Reading a minibinder interface against a DUF4384 protein

The target is a DUF4384 domain-containing protein from Rhodospirillales, possibly one domain of a longer chain.

Target sequence: MIPAHRVPPGSLVTATVDGRAVLCLKVERPGRDYINHYLVALTAGRRDLALIYIDPDTPLAVAEGAAIDLGEASGGYPDIGDAFATPSGTFLKLRDEPKAQKTFAYVDLATGLVRPRMERQAGGLVAWAVRAG

Starting minibinder, 65 residues: MKEIDLKGVKKVRAFVGKEYDGKPVLHAVAYDKDDFLLRVYSLYDYTKEEVERIKKELTIFNREQ

Predicted complex (target, then binder):
């Protein structure tokens, strides 16, 4: 296990939640002079997907062999838990925090980085699924 | 510089973050020409002198863009 601040964003990790192993995406959001660290519990209900803040010293276990598999883009507008294509990459729409109703975050699935805004030129919804390796 | 891949990077914002185990951490946030966030580099296990050199080199890189 290694501290969260040493885990590259975009890595898949196993975290223990209520005594159960949960596959998560390690995410970062850069601020002006700090980096915030988050997990996204990928096996949660799609409408419950959120940025879950973690302490930089939180021990994480990299989930070797796990992956997020992406399908082809198709039409539609993303809701919480949907992945969608843009000219800049494939993003996952999330609640900005677990209780957020109307504030969202957009995470680049390739880099694990939060973007400040959704691009207007979305290319459509992308099916996604986790593969445990 | 070898510590950070600047391919495709137009601007880098660098800052020293929280120390871990008494060692400085240098964060470098890299953007392309459209201000799109490309990468975040977090450099651990470098000396204070190395961090200051890297910050200086990144400042020069930004000014030359």
């Amino acid at each position: 296990m290694i501290p969260a601040h040493r885990v590259p964003p975009g890595s898949l990790v196993t975290a223990t939640v209520d005594g159960r192993a949960v596959l998560c995406l390690k995410v970062e959001r850069p601020g002006r002079d700090y980096i915030n660290h988050y997990l996204v519990a990928l096996t949660a209900g799609r409408r419950d997907l959120a940025l879950i803040y973690i302490d930089p010293d939180t021990p994480l276990a990299v989930a070797e062999g796990a992956a997020i598999d992406l399908g082809e883009a198709s039409g539609g507008y993303p809701d919480i838990g949907d992945a969608f294509a843009t000219p800049s990459g494939t993003f996952l729409k999330l609640r900005d925090e677990p209780k957020a109703q109307k504030t969202f975050a957009y995470v680049d699935l390739a880099t694990g980085l939060v973007r400040p805004r959704m691009e207007r030129q979305a290319g459509g919804l992308v099916a996604w699924a986790v593969r445990a390796g | 510089m070898k510590e950070i891949d600047l391919k495709g990077v137009k601007k880098v914002r660098a800052f020293v973050g929280k120390e871990y185990d008494g060692k400085p951490v240098l964060h470098a946030v890299a953007y392309d020409k459209d201000d799109f966030l490309l990468r975040v580099y977090s450099l651990y296990d470098y000396t204070k002198e190395e961090v200051e050199r890297i910050k200086k080199e990144l400042t020069i890189f930004n000014r030359e863009q």

The target site includes helical His5 and Arg6, strand residues Pro30, Ile35, Leu113 and Arg115, and a loop from Gly31 to Tyr34. All structures and binding outcomes here are computed, not measured. Each candidate carries mutations in the binder and is compared with the reference, the best design so far.

1. Q: Is V40F predicted to improve on the reference? A: No, it is a step backward. Binder Val40, on the third strand, packs against target Pro30 and Leu113. With phenylalanine, no reliable pose emerges, perhaps because the ring is too bulky.

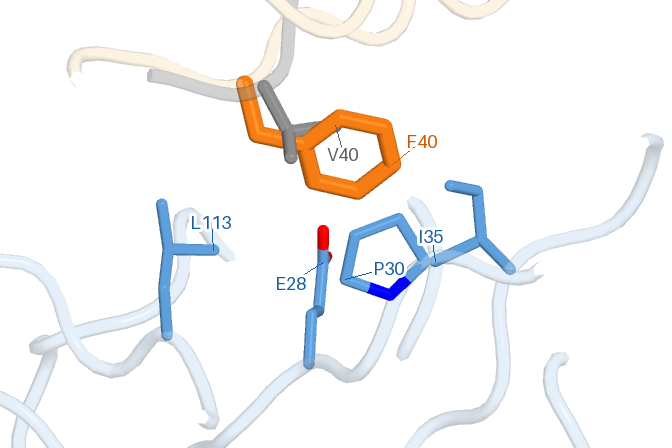
V40F laid onto the earlier pose near target Pro30, Ile35 and Leu113, with the old side chain gray, the new orange and target residues blue. The close-ups each come from a single predicted structure, whose polar contacts are dashed; the text goes by what most predictions agree on, which may be fewer bonds.

2. Q: Before we order V40E, is it expected to hurt binding? A: Yes, predicted binding suffers, and the binder cannot be placed confidently. Burying a charge against target Pro30 and Leu113 is probably costly.

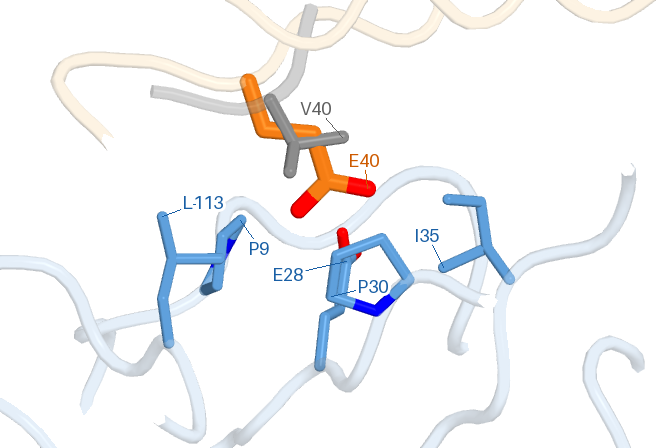
V40E laid onto the earlier pose near target Glu28, Pro30 and Leu113.

3. Q: Do L37M, V40T and Y44F together improve predicted affinity? A: No, it drops. In the reference, binder Leu37 and Val40 share target Pro30 and Leu113, while binder Tyr44 hydrogen-bonds to target His5. The candidate has no dependable pose, and we cannot single out a cause.

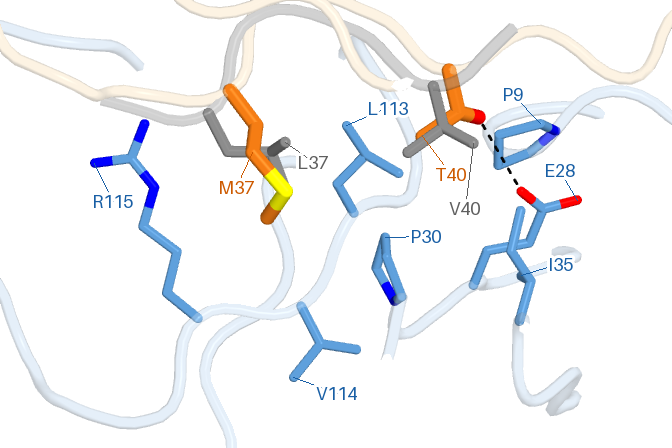
L37M and V40T near target Pro30, Ile35 and Leu113.

4. Q: Would D34N make a stronger or weaker binder? A: Stronger, by prediction. This binder loop position loses a negative charge but makes no steady target contact before or after, so contacts do not explain the gain. D34N enters the reference.

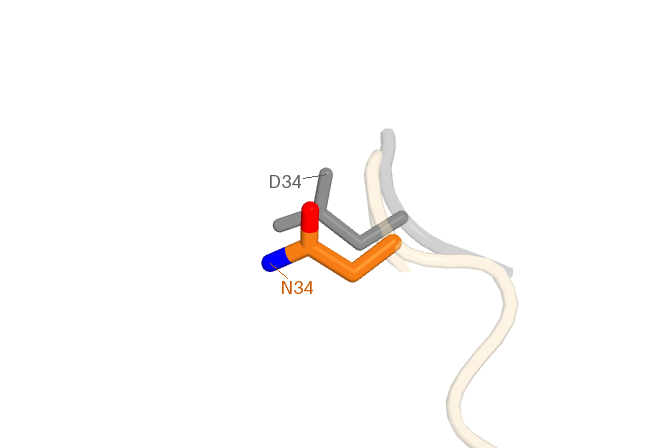
D34N, with no target residue close enough to draw.

5. Q: Is D45Q a predicted improvement? A: No, a step back. Binder loop residue Asp45 forms a salt bridge with target Arg6, whereas neutral glutamine finds no lasting partner. The charge pairing appears to matter.

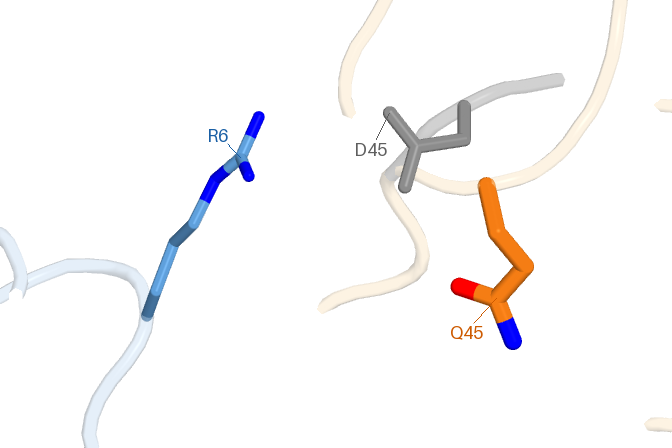
D45Q beside target Arg6.

6. Q: Should we expect R13Q, Y20F and Y44F together to hurt binding? A: Yes, modelled binding suffers. On the binder's first strand, Gln13 keeps the hydrogen bonds to the backbone of target Gly31 and Arg32 but loses packing on Arg32. Binder Phe20 keeps target His5 and adds Pro56, while binder Phe44 retains its packing but cannot hydrogen-bond to His5. Either loss could contribute.

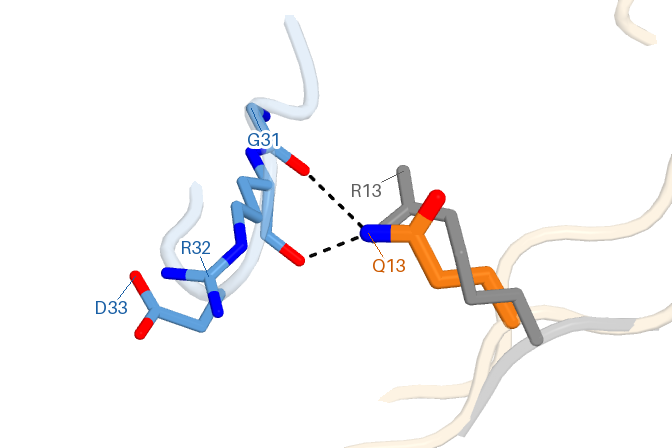
R13Q beside target Gly31, Arg32 and Asp33.

7. Q: Does computed affinity improve with Y20R, F36N and L37E? A: No, it falls. Three binder loop residues give up their packing on the target: Tyr20 on His5, Phe36 on Arg115 and Glu119, and Leu37 on Pro30 and Leu113. The binder docks differently, with Arg20 against target Arg131, Glu37 salt-bridged to target Arg46, and Asn36 unengaged. The new contacts apparently cannot replace the old.

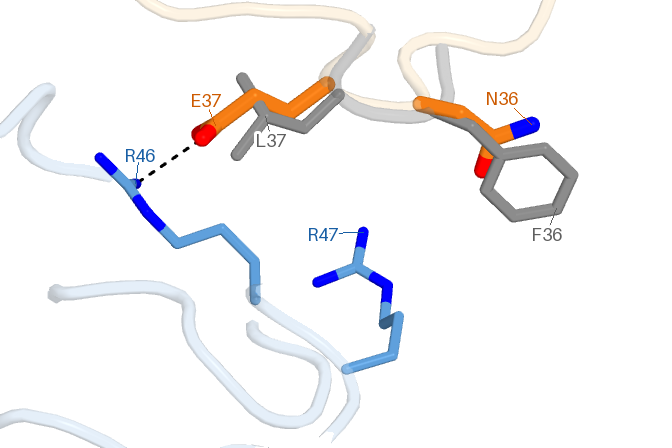
L37E and F36N near target Arg46 and Arg47, with the old binder laid onto the new pose.

8. Q: With V40I, would you call the binder stronger or weaker? A: Stronger, in the model. Isoleucine keeps target Pro30 and Leu113 and also reaches target Ile35. One extra carbon seems to fill this nonpolar patch without the bulk of a ring. V40I is carried forward.

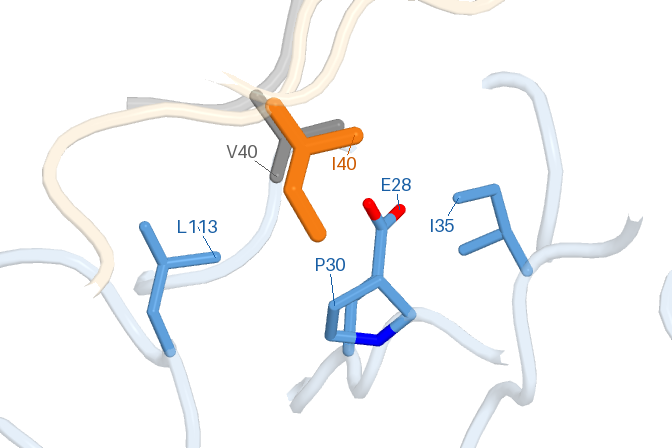
V40I among target Pro30, Ile35 and Leu113.

9. Q: Are F15Y, F36Q and I40Y together predicted to beat the reference? A: No, they are a large step backward, with no credible pose. Binder Phe15 normally lies against target Asp33, Tyr34 and Ile35, and binder Phe36 against Arg115 and Glu119. A ring at position 40 is suspect, given V40F, but all three packing residues change at once.

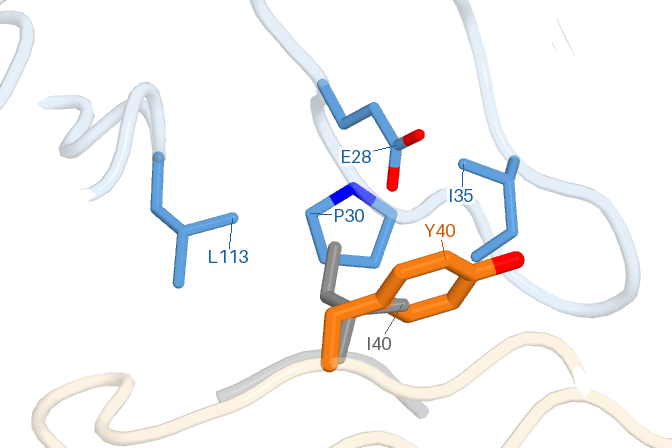
I40Y laid onto the earlier pose near target Pro30, Ile35 and Leu113.

10. Q: Before E64K goes on the order sheet, does it hurt predicted binding? A: No, it is essentially neutral. The charge reverses on the binder's helix, where neither side chain steadily touches the target. The reference stands.

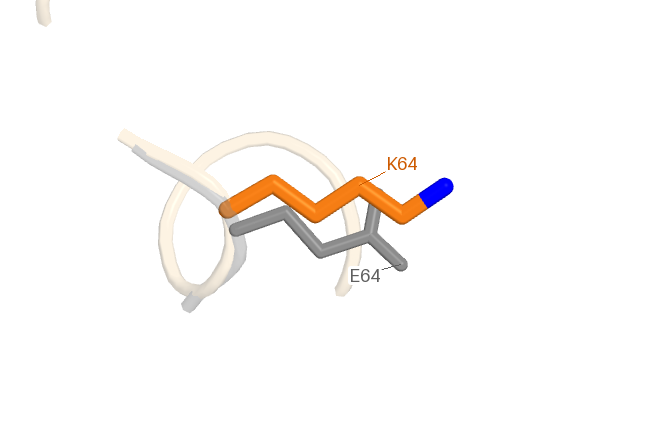
E64K, with no target residue nearby.

11. Q: Do A30G, Y41H and E64K together raise modelled affinity? A: Yes, it improves. Binder positions 30 and 41, on the second and third strands, make no steady target contact before or after, nor does 64, so contacts offer no explanation. E64K alone was neutral, which points toward the strand mutations or the combination. All three join the reference.

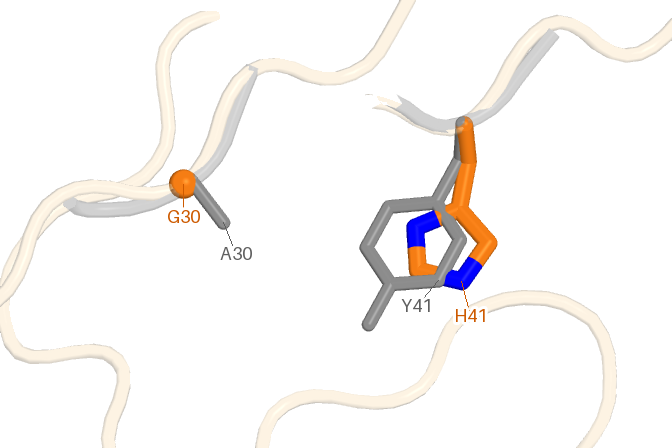
A30G and Y41H, with no target residue in drawing range.

12. Q: Would Y44F leave the binder stronger or weaker? A: Neither; predicted binding is comparable. Binder Phe44 loses the hydrogen bond to the backbone of target His5 but still packs against His5 and Arg6. The ring seems to matter more than the hydroxyl. The reference keeps tyrosine.

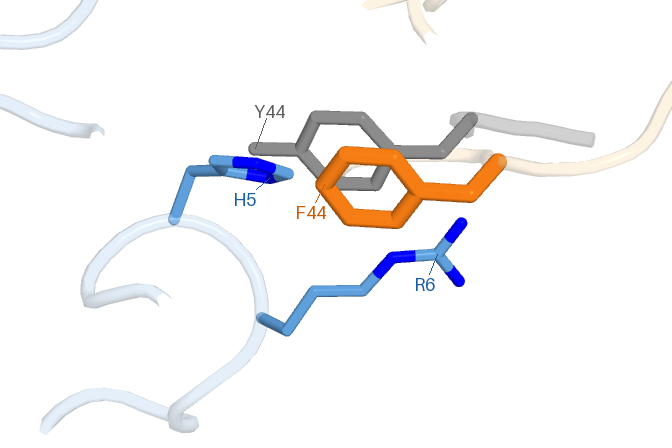
Y44F beside target His5 and Arg6.

13. Q: Is L37M predicted to be an improvement? A: No, a step backward. Methionine touches target Pro30 and Leu113 just as leucine does, so the partners alone do not explain it. Branched leucine may fit more snugly than a flexible chain.

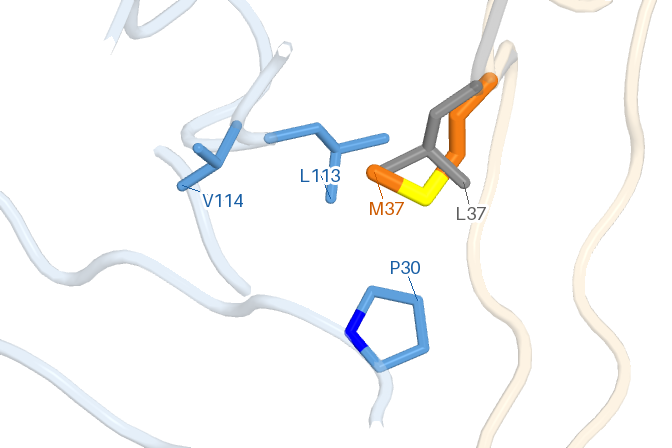
L37M near target Pro30, Leu113 and Val114.

14. Q: Is F36Y expected to hurt binding? A: No, it is essentially neutral in the prediction. Either ring lies against target Arg115 and Glu119, polar neighbours that can plausibly accommodate a hydroxyl. Phenylalanine stays.

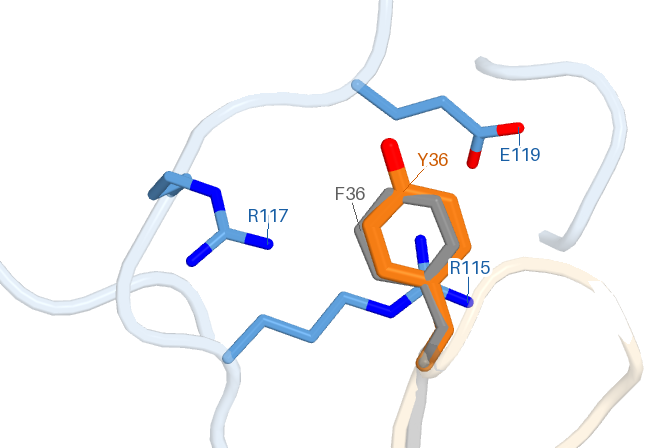
F36Y near target Arg115, Arg117 and Glu119.

15. Q: Does L37K improve predicted affinity? A: No, it drops sharply, and no trustworthy pose remains. Lysine brings a charge to where leucine covers target Pro30 and Leu113, likely a poor match for that nonpolar surface.

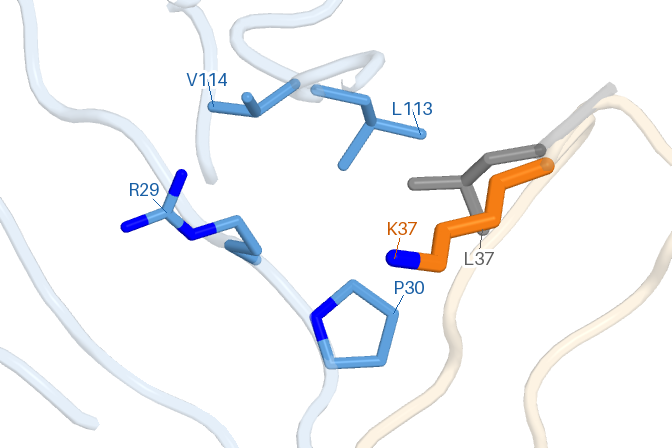
L37K laid onto the earlier pose near target Arg29, Pro30 and Leu113.

16. Q: Is the binder stronger or weaker with Y20I? A: Neither; modelled binding is much as before. Isoleucine still packs against target His5, so a ring seems optional here. A salt bridge from binder Lys18 to target Asp57 disappears without evident net cost. The reference is unchanged.

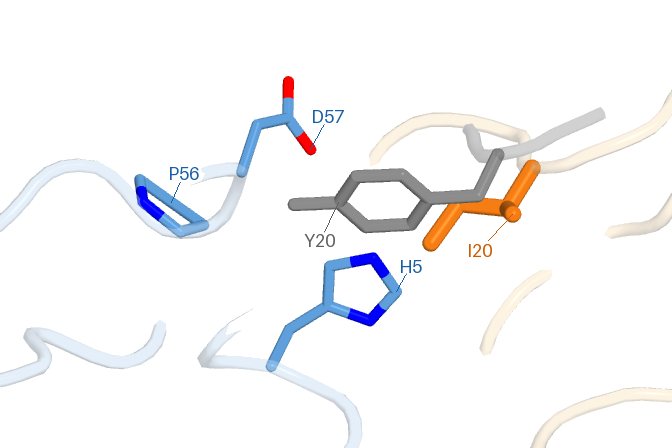
Y20I near target His5, Pro56 and Asp57.

17. Q: Are R13Q, Y20S and Y44L together a predicted improvement? A: No, a large step back. Binder Gln13 preserves its hydrogen bonds to the target backbone, but Ser20 loses target His5, and Leu44 holds only target Arg6. The pose shifts, and binder Lys18 parts from target Asp57. Releasing His5 at both positions is a plausible cause, though no mutation is isolated.

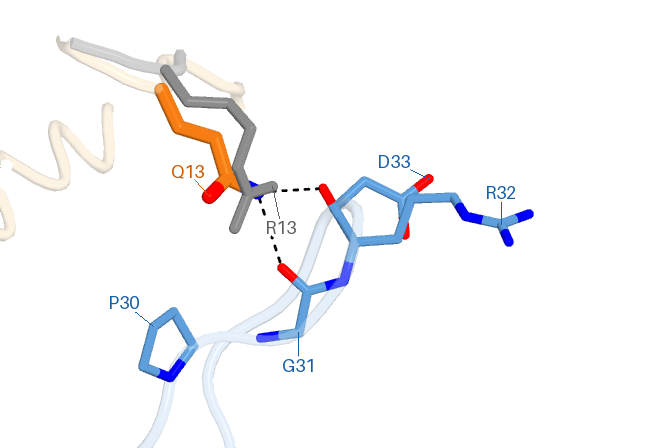
R13Q near target Pro30, Gly31, Arg32 and Asp33.

18. Q: Before we order N62Q, does it hurt computed binding? A: No, it is about neutral. The amide side chain lengthens on the binder's helix, with no steady target contact either way. We keep asparagine.

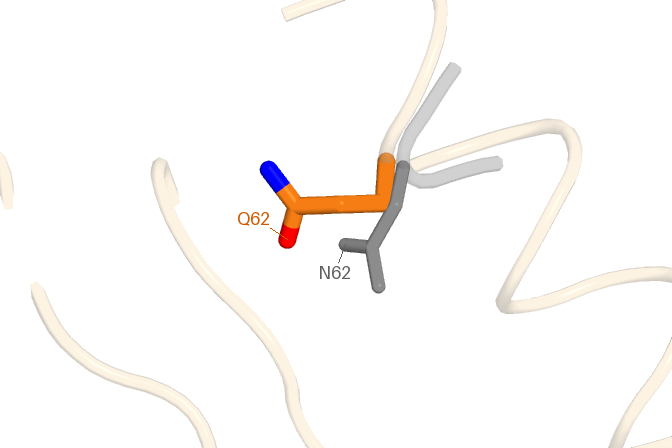
N62Q, with no target residue close by.

19. Q: Do G17K, L37M and I40A together improve predicted affinity? A: No, it drops steeply. Binder Lys17, in a loop, gains packing on target Asp33 and Tyr34, and Met37 adds target Arg115. However, Ala40 loses target Pro30 and only grazes Pro9, Glu28, Ile35 and Leu113, and the Lys18 bridge to target Asp57 breaks. An underfilled patch may add to the cost L37M shows alone.

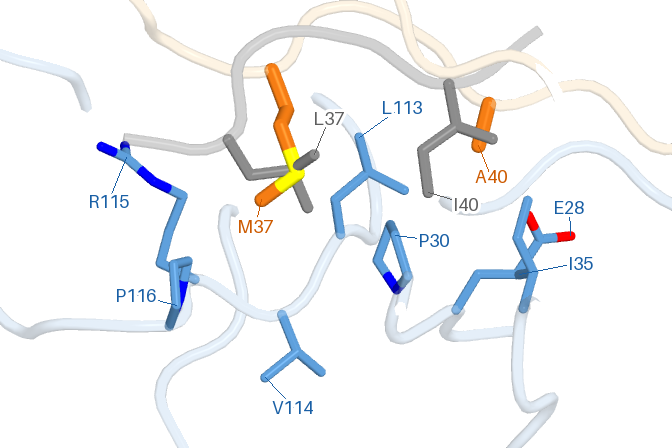
L37M and I40A near target Pro30, Ile35, Leu113 and Arg115.

The best design is candidate 11, carrying A30G, D34N, V40I, Y41H and E64K. It is predicted to bind far better than the start, with a confidently modelled interface.

Final sequence: MKEIDLKGVKKVRAFVGKEYDGKPVLHAVGYDKNDFLLRIHSLYDYTKEEVERIKKELTIFNRKQ

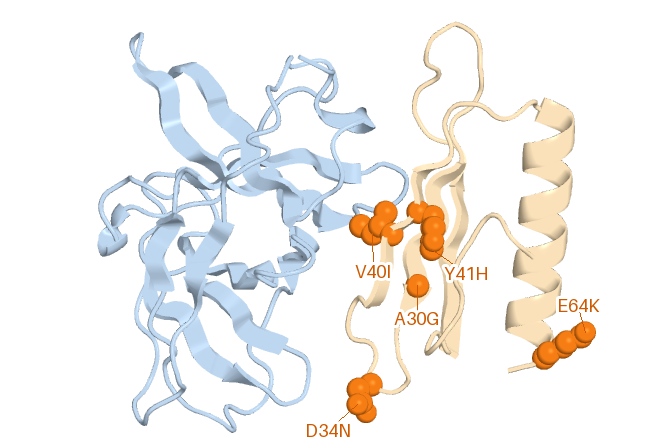
The final complex, with the target pale blue, the binder pale orange and side chains that differ from the start as orange spheres.

What does this target want from a binder? The predictions favor medium-sized, branched hydrophobic side chains over target Pro30, Ile35 and Leu113: leucine at binder position 37 and isoleucine at 40. Avoid charge at either, methionine at 37 and a ring at 40. They also favor binder Asp45 opposite target Arg6, phenylalanine or tyrosine at 36 and 44, and a side chain at 20 large enough to reach target His5.

Binder Arg13 and Phe15 hold the target's Gly31 to Ile35 stretch, with binder His27 on Ile35 and Val29 on Pro30, though none of these is tested alone. Finally, the predictions favor Asn34 and the Gly30, His41 and Lys64 combination in the binder, for reasons the contacts do not reveal.